Antibody Fv variants against a TubC N-terminal docking domain-containing protein

A site that mixes aliphatic side chains with acids and bases poses a chemical problem: a binder has to cover nonpolar surface while leaving each charge either a partner or access to water. The largely helical site considered here belongs to a TubC N-terminal docking domain-containing protein from Chloroflexota. All structures and binding effects below are computed predictions, and none has been measured.

Target sequence: MFTNNESKAILKLLISQGISLKLHNEIPVIYSKKKVDPELLRIAKKYREGIARILIDEKKSVYKKYKIAQNTEKKFYKIILEEKFNMKLQ

Starting Fv: VH: QVQLVQSGAEVKKPGASVKVSCKASGYTSTDNRYHWVRQAPGQGLEWMGRILVLVGDIKYAPRLQDRVTMTRDTSTSTVYMELSSLRSEDTAVYYCARTDLPSSKGGPPKDYWGQGTTVTVSS VL: DVVMTQSPLSLPVTLGQPASISCKSSQSLLSSGGDNWLNWFQQRPGQSPRRLIYKASNRASGVPDRFSGSGSGTDFTLKISRVEAEDVGVYYCMQSQYEYYTFGQGTRLEIK

Predicted starting complex, target first:
């Protein structure tokens, strides 16, 4: 499998090209609002497991920040958790 | 401006290897794809493979995969193509090409081509 | 392998007249996203190739609007509305839909 550094680098590349990866039930889902180069989609699939590990760690980090955040910052983290990580929050 | 500068012409004997370099100069990004394309005298273009510089992810053309090796050196913005077990039919001009991926807003691809490297394989 | 077939292979054209080049792919180049991943390249005498058209119908930066591309699936066309002297060269279609890219054989455009 790929290192965290390799997976982070690929994730940065995909984001720069308008490809987002979201977590649905801890499974990464490819999301793009624009049409994407087929080679980039193949690369996203190839590195999917490594990207999933990074996204799960990000989810945990954002959730910790959400729990202690207030006002505008709390709303910001809530949107990320609901939109990117498919959480249902109160 | 980005320029791709390739290494100089090579004359090789059959059975030898050749390694061609392609150095990017000017403003550059390291998260792009480099392709190698060759052209025998009087012939069309043949895609040899590509390397994604960011992580070294590579695809080789199936006809060449046993003889071609592509590598990169991110510290010098240089990619390499090595072709082994050379034959006379490998006599060609070898081009490197880079496609900068567009920004998240889209737009046309930005392409850069090296000047070509002539490799002559003769006994 | 995806075979790209161009016609004609040689295209003499009178200066100022239109030119048309066909490219046919052995497999569909239409992606699930709705784009056709077909490119056109121009190679002038003694020069490196340059991209003219990407995604079947979009002109690359700096390409004159007399160049246009059309087609979908397996059949594609490059048109030059009025050929100029600087258009002399070889034109290649190339597919980037599949994991191994392939070029057509080339069409040599000449002024007669």
């Amino acid at each position: 499998m790929f290192t965290n550094n390799e997976s982070k680098a690929i994730l940065k590349l995909l984001i720069s090209q308008g490809i987002s990866l979201k977590l649905h039930n801890e499974i990464p889902v490819i999301y793009s609002k624009k049409k994407v180069d087929p080679e980039l989609l193949r690369i996203a699939k190839k590195y999917r497991e490594g990207i999933a590990r990074i996204l799960i760690d990000e989810k945990k980090s954002v959730y910790k920040k959400y729990k202690i955040a207030q006002n505008t910052e709390k709303k910001f983290y809530k949107i990320i958790l609901e939109e990117k990580f498919n959480m249902k929050l109160q | 401006q980005v320029q791709l500068v390739q290494s100089g012409a090579e004359v090789k004997k059959p059975g030898a290897s050749v390694k061609v370099s392609c150095k990017a100069s000017g403003y550059t990004s390291t998260d792009n794809r480099y392709h190698w394309v060759r052209q025998a005298p009087g012939q069309g273009l043949e895609w040899m493979g590509r390397i994604l510089v960011l992580v070294g992810d590579i695809k080789y053309a199936p006809r060449l995969q046993d003889r071609v090796t592509m590598t990169r050196d991110t510290s010098t913005s240089t990619v390499y193509m090595e072709l082994s077990s050379l034959r006379s039919e490998d006599t060609a001009v070898y081009y490197c090409a880079r496609t900068d991926l567009p920004s998240s807003k889209g737009g046309p691809p930005k392409d850069y081509w090296g000047q070509g490297t002539t490799v002559t394989v003769s006994s | 392998d995806v075979v790209m077939t161009q016609s004609p292979l040689s295209l003499p054209v009178t200066l100022g007249q239109p030119a048309s080049i066909s490219c046919k792919s052995s497999q569909s180049l239409l992606s699930s996203g709705g784009d056709n991943w077909l490119n056109w390249f121009q190679q002038r005498p003694g020069q490196s190739p340059r991209r003219l058209i990407y995604k079947a119908s979009n002109r690359a930066s700096g390409v004159p609007d007399r160049f246009s591309g059309s087609g979908s699936g397996t059949d594609f066309t490059l048109k030059i509305s009025r050929v100029e002297a600087e258009d002399v060269g070889v034109y290649y279609c190339m597919q980037s839909q599949y994991e191994y890219y392939t070029f057509g054989q080339g069409t040599r455009l000449e002024i007669k």

Numbering runs sequentially along each chain and follows no antibody scheme. Binder residues are labelled heavy or light. Each variant is made from the parent sequence, meaning the best design up to that point.

Heavy G106D replaces a CDR-H3 glycine that grazes target Lys34. Relative to the parent sequence, it makes the Fv a poorer predicted binder. No reliable pose emerges, but the loop may need glycine's small size or backbone freedom.

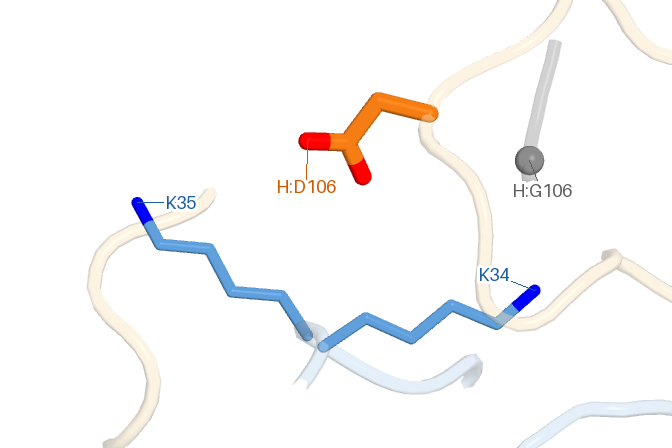
Heavy G106D is laid onto the parent pose, with the old residue gray, the new one orange, and target Lys34 and Lys35 blue. Each close-up shows one of several predicted models, with close polar atoms joined by dashes; the text follows the consensus of the predictions, so the two can differ.

Light S96M+Y98K changes two CDR-L3 residues that lightly touch target Pro38 and Arg42, respectively. It would seem that the pair leaves predicted affinity about where it was, and the parent is kept. The Fv docks differently, with light Met96 against target Thr3 and light Lys98 lacking a steady partner, so the tie says little about either substitution in the original pose.

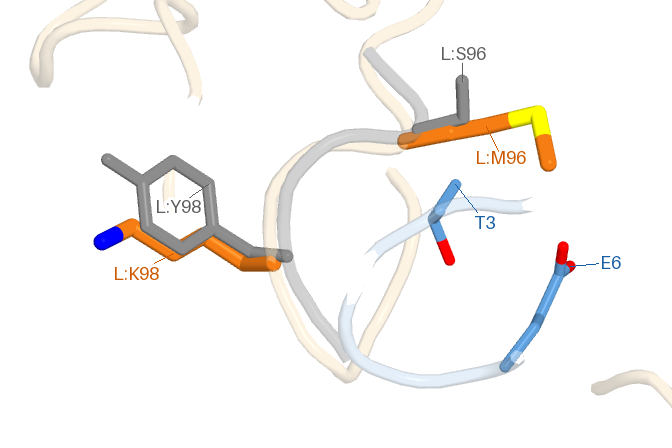
Light S96M+Y98K appears near target Thr3 and Glu6, with the parent laid onto the new pose.

Light Y98L changes only the tyrosine at the edge of target Arg42. This variant is predicted to underperform the parent sequence. It cannot be placed with confidence, and the loss suggests that hydrophobicity alone does not replace the tyrosine.

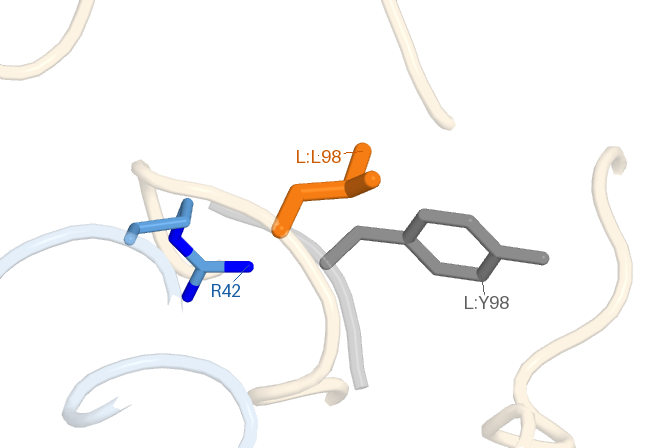
Light Y98L is shown beside target Arg42.

Light E99Y replaces the neighboring glutamate, which rests against target Arg42. Introducing it lowers the computed affinity. The pose is uncertain, though a bulky ring may fit poorly in this part of CDR-L3.

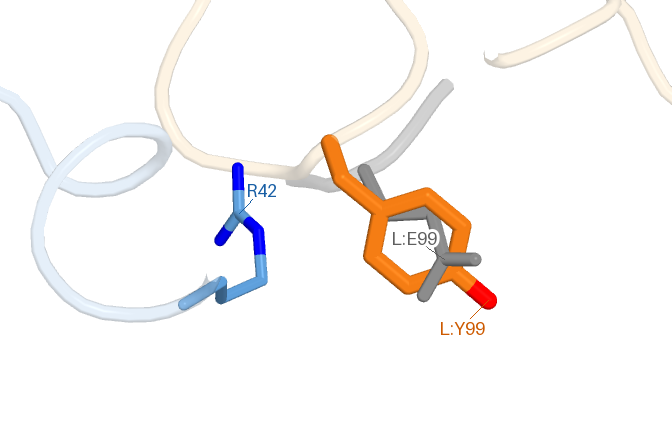
Light E99Y is laid onto the parent pose next to target Arg42.

Heavy I58T alters a CDR-H2 isoleucine with no lasting target contact. With threonine in place, the Fv plausibly binds better according to the prediction, and this variant becomes the parent sequence. Heavy Thr58 only brushes target Lys46, but adjacent heavy Asp57 now packs against that lysine, its salt-bridge partner. Meanwhile, target Glu39 loses its salt bridge to heavy Arg33 and its packing with heavy Arg50, and heavy Leu101 leaves target Leu13. The smaller, polar residue may let the loop settle differently, although these mixed changes do not clearly explain the gain.

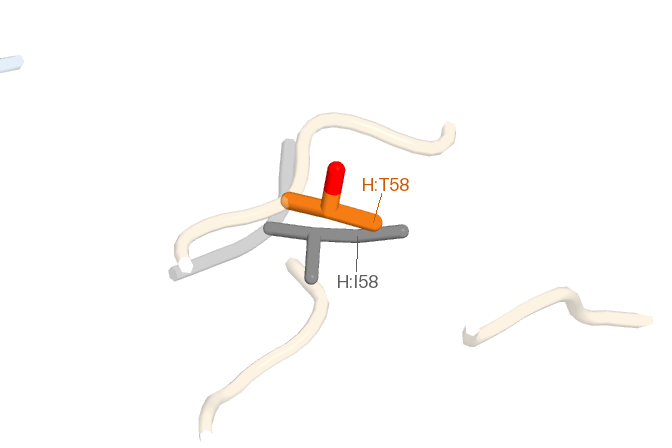
Heavy I58T is shown with no target residue close enough to draw.

Light Y98Q replaces a tyrosine that, in the new parent, has a backbone hydrogen bond with target Arg42. When it is introduced, predicted binding declines sharply, and no dependable pose results. Glutamine and leucine could both make a backbone bond, so their poor results suggest that the ring helps shape CDR-L3 for this pose.

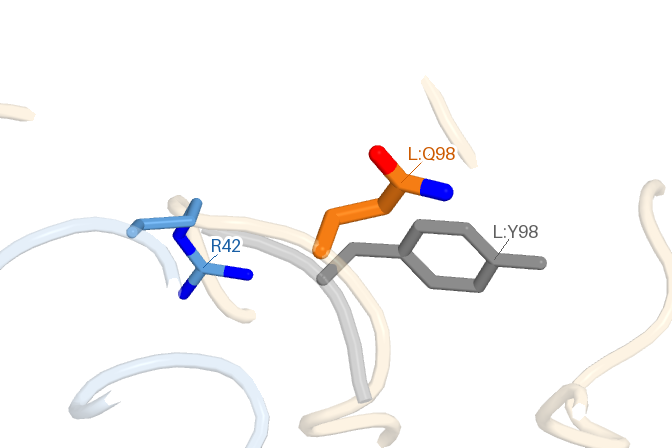
Light Y98Q is shown with target Arg42.

Heavy K105S shortens a CDR-H3 lysine that has no steady target partner. Relative to the parent sequence, it gives a roughly equivalent predicted binder and is not kept. The serine likewise makes no lasting contact, so this side chain probably matters little. Elsewhere, light Trp37 gains packing with target Val36, and heavy Asp57 loses it with target Lys46.

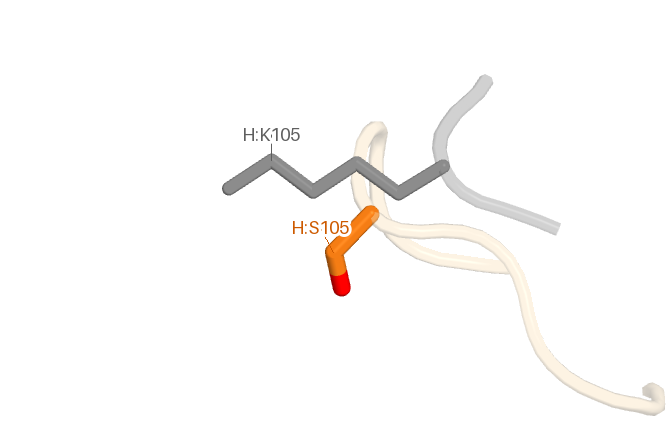
Heavy K105S is shown with the parent laid onto the new pose and no target residue nearby.

Heavy L52H replaces a CDR-H2 leucine that lies against target Leu13. It would seem to leave predicted affinity far lower. There is no trustworthy pose, but a polar imidazole is probably a poor partner for this aliphatic surface.

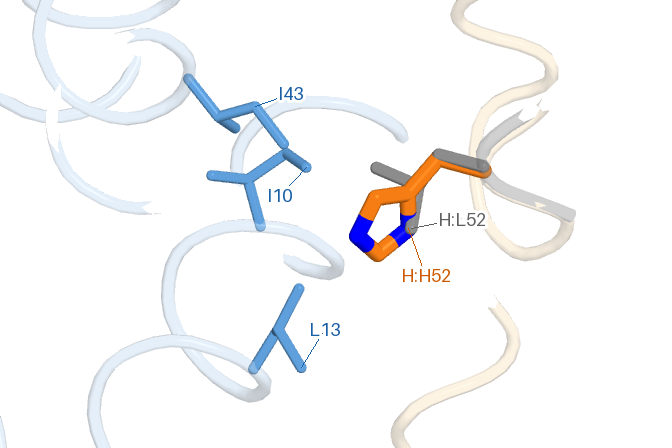
Heavy L52H is shown facing target Ile10, Leu13 and Ile43.

Heavy S104Y enlarges a CDR-H3 serine that skims target Ser16, Gln17 and Gly18. The variant roughly matches the parent sequence in predicted binding and is not carried forward. The tyrosine lies against target Gln17, Gly18 and Lys34, with a backbone hydrogen bond to the last. Losses elsewhere may offset this: heavy Asp57 no longer packs against target Lys46, and light Tyr98 loses its bond to target Arg42.

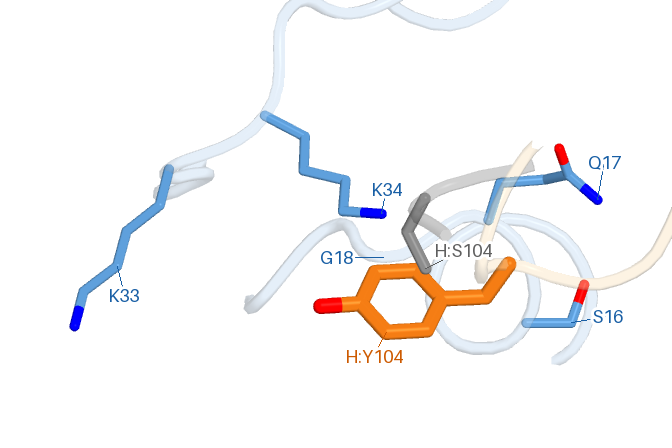
Heavy S104Y is shown among target Ser16, Gln17, Gly18, Lys33 and Lys34.

Heavy L52Y puts a larger ring in place of the leucine on target Leu13. Introducing it lowers the expected affinity. The tyrosine keeps that contact and also reaches target Glu39 and Ile43, but the same heavy Asp57 and light Tyr98 contacts disappear. Together with the histidine result, this suggests that the space suits an aliphatic side chain better than a ring with a polar group.

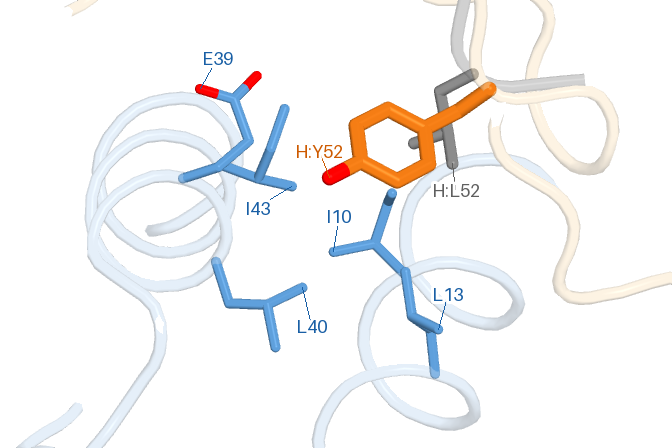
Heavy L52Y is shown with target Ile10, Leu13, Glu39, Leu40 and Ile43.

Heavy L54R replaces a CDR-H2 leucine covering target Ala9, Ile10 and Leu13. With arginine in place, the Fv is predicted to bind far worse. Its pose is unresolved, but these nonpolar residues would offer little compensation for stripping water from a charge.

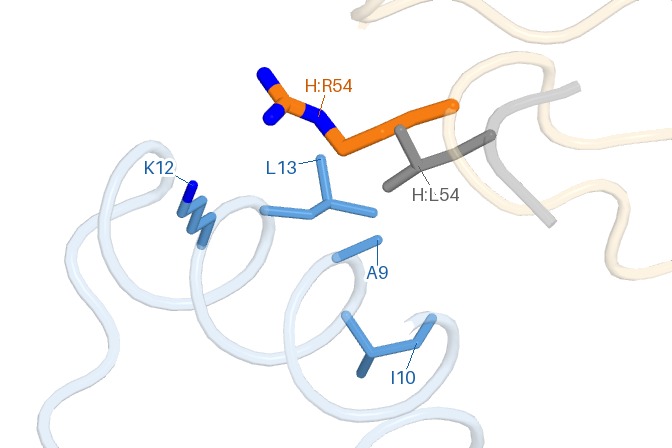
Heavy L54R is shown beside target Ala9, Ile10, Lys12 and Leu13.

Heavy V55K changes the next residue, a valine resting on target Glu6 and Ile10. When it enters the parent sequence, modelled binding declines steeply, and the complex has no well-defined pose. Lysine could in principle pair with the glutamate, but compact nonpolar packing appears to matter more.

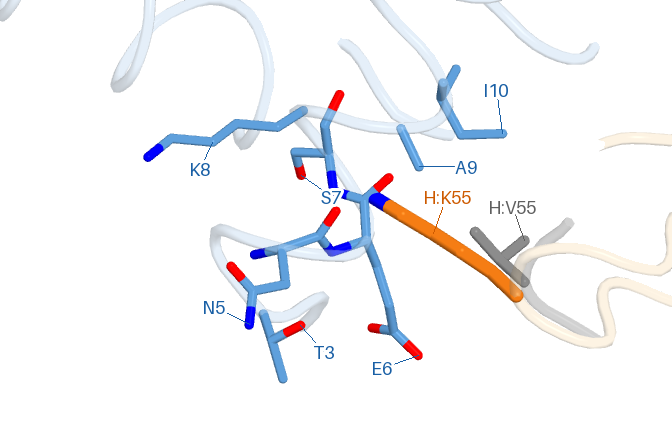
Heavy V55K is laid onto the parent pose near target Thr3 and Asn5 through Ile10.

Light G33Q+Q97L changes a CDR-L1 glycine without a steady contact and a CDR-L3 glutamine with a backbone hydrogen bond to target Arg42. Relative to the parent sequence, the pair makes a better predicted binder, and both substitutions are carried forward. Light Gln33 packs against target Lys35, makes a backbone hydrogen bond with it, and bonds to the backbone of target Val36. Light Leu97 keeps the bond to target Arg42 and adds packing with target Pro38. Heavy Leu101 also reaches target Leu40, while light Tyr98 loses its backbone bond. Either substitution, or both, could supply the gain.

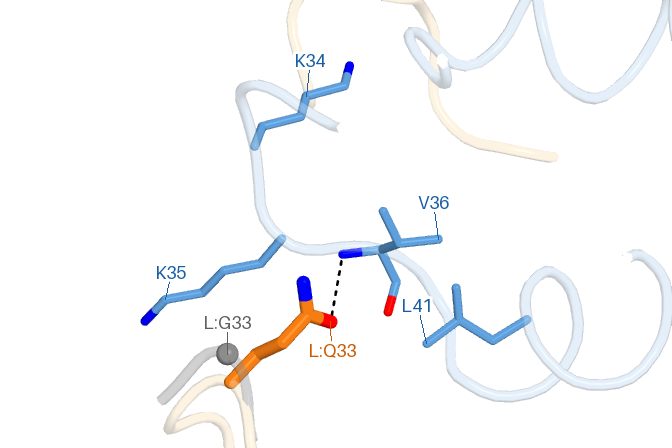
Light G33Q is shown with target Lys34, Lys35, Val36 and Leu41.

Light E99Q neutralizes a glutamate now in only marginal contact with target Arg42. It would seem to leave computed affinity about where it was, so the parent stays. The glutamine packs against that arginine. Set beside the earlier tyrosine variant, this suggests that size and shape matter more here than charge.

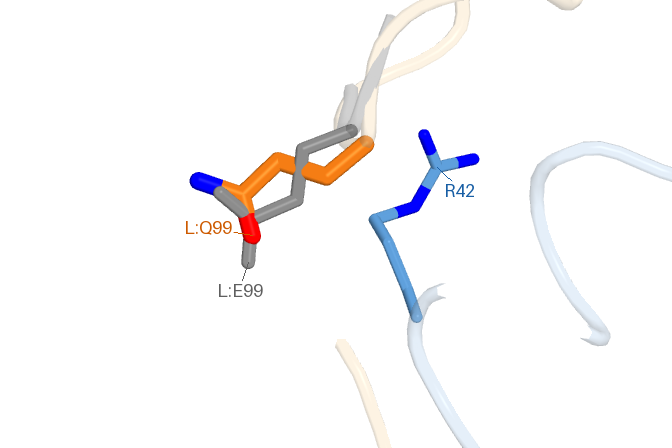
Light E99Q is shown next to target Arg42.

Heavy L54R is now tried in the current parent, where the leucine still covers target Ala9, Ile10 and Leu13. The variant is predicted to underperform the parent sequence by a wide margin. Arginine retains only the alanine contact. Heavy Leu52 gains target Ile43, but heavy Val55 loses target Glu6 and heavy Leu101 loses target Gln17. A large penalty in two backgrounds supports a need for nonpolar packing here.

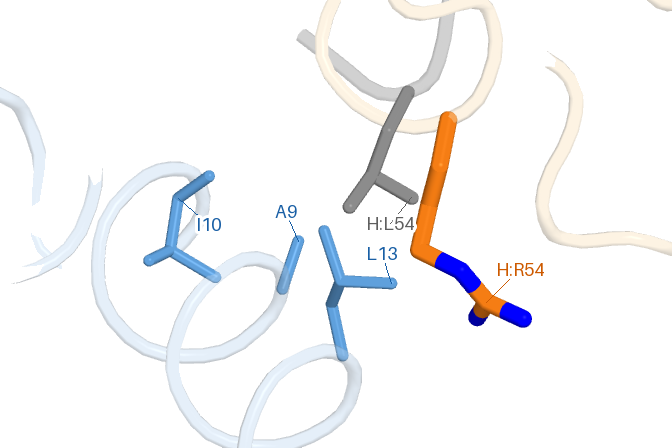
Heavy L54R is shown against target Ala9, Ile10 and Leu13.

Heavy R33F replaces a CDR-H1 arginine that forms a salt bridge with target Asp37 and leans on target Glu39. Introducing it raises predicted affinity, and the variant becomes the parent sequence. Phenylalanine gives up the bridge but packs against target Glu39 and Ile43. Heavy Lys59 now pairs with that glutamate, although it sits near the like charge of target Arg42. Light Gln33 gains a bond to the backbone of target Lys34, and light Asp35 loses its packing with target Lys35. The ring probably extends the nonpolar interface at a lower desolvation cost than arginine.

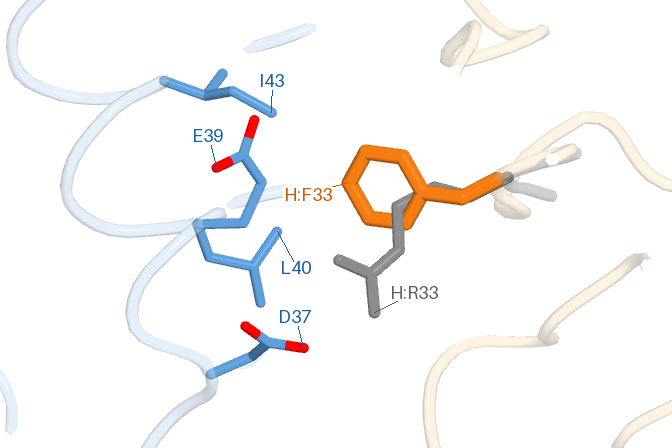
Heavy R33F is shown with target Asp37, Glu39, Leu40 and Ile43.

Light L97G removes the side chain resting on target Pro38. With glycine in place, the Fv plausibly binds worse in the model. The backbone bond to target Arg42 survives, but the proline packing goes, as do the contacts of heavy Leu54 with target Ile10, light Gln33 with target Lys34, and light Trp37 with target Val36. Light Asp35 regains its packing with target Lys35. The leucine thus seems to help seat the wider interface, though glycine's flexibility may add to the loss.

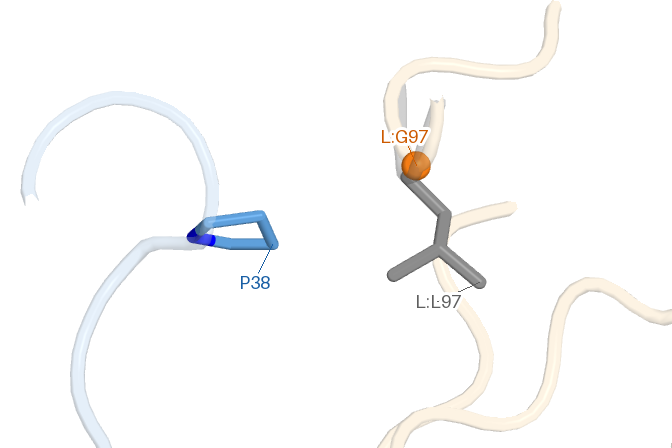
Light L97G is shown beside target Pro38.

Light Q33D replaces the glutamine that lies on target Lys35 and bonds to the backbone of target Lys34 and Val36. When it is introduced, predicted binding holds roughly steady, and the parent is retained. Aspartate loses those bonds but packs against the same lysine and makes a backbone hydrogen bond with it. Light Asp35 also packs there, while light Trp37 loses target Val36. Negative charge near the target's lysines may make up for the losses.

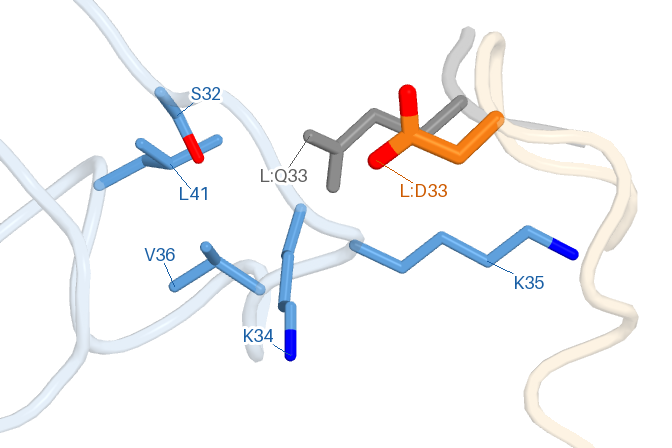
Light Q33D is shown with target Ser32, Lys34, Lys35, Val36 and Leu41.

The best design overall carries heavy R33F+I58T and light G33Q+Q97L. It is predicted to bind far better than the starting Fv, and its interface is modelled with confidence.

Final Fv: VH: QVQLVQSGAEVKKPGASVKVSCKASGYTSTDNFYHWVRQAPGQGLEWMGRILVLVGDTKYAPRLQDRVTMTRDTSTSTVYMELSSLRSEDTAVYYCARTDLPSSKGGPPKDYWGQGTTVTVSS VL: DVVMTQSPLSLPVTLGQPASISCKSSQSLLSSQGDNWLNWFQQRPGQSPRRLIYKASNRASGVPDRFSGSGSGTDFTLKISRVEAEDVGVYYCMQSLYEYYTFGQGTRLEIK

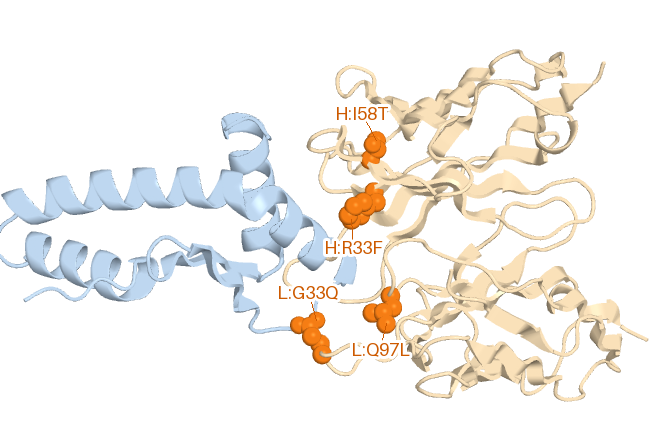
The whole complex shows the target in pale blue and the binder in pale orange, with side chains that differ from the start as orange spheres.

The predictions favor a binder with a nonpolar center. Aliphatic heavy Leu52, Leu54 and Val55 cover the target helix around Ala9, Ile10 and Leu13, while heavy Leu101 and aromatic heavy Phe33 extend the cover to target Leu40 and Ile43. Light Trp37 and Leu97 supply nonpolar bulk against target Pro38.

Around this center, the favored residues are polar or charged. Heavy Arg50 and Lys59 pair with target Glu39, heavy Asp57 with target Lys46, and light Asp35 with target Lys35. Threonine is preferred to isoleucine at heavy 58. Light 33 accepts glutamine or aspartate, and light 99 accepts glutamate or glutamine, while heavy S104Y and K105S make little difference.

The predictions disfavor positive charge at heavy 54 or 55, histidine or tyrosine at heavy 52, aspartate at heavy 106, glycine at light 97, leucine or glutamine in place of light Tyr98, and tyrosine at light 99.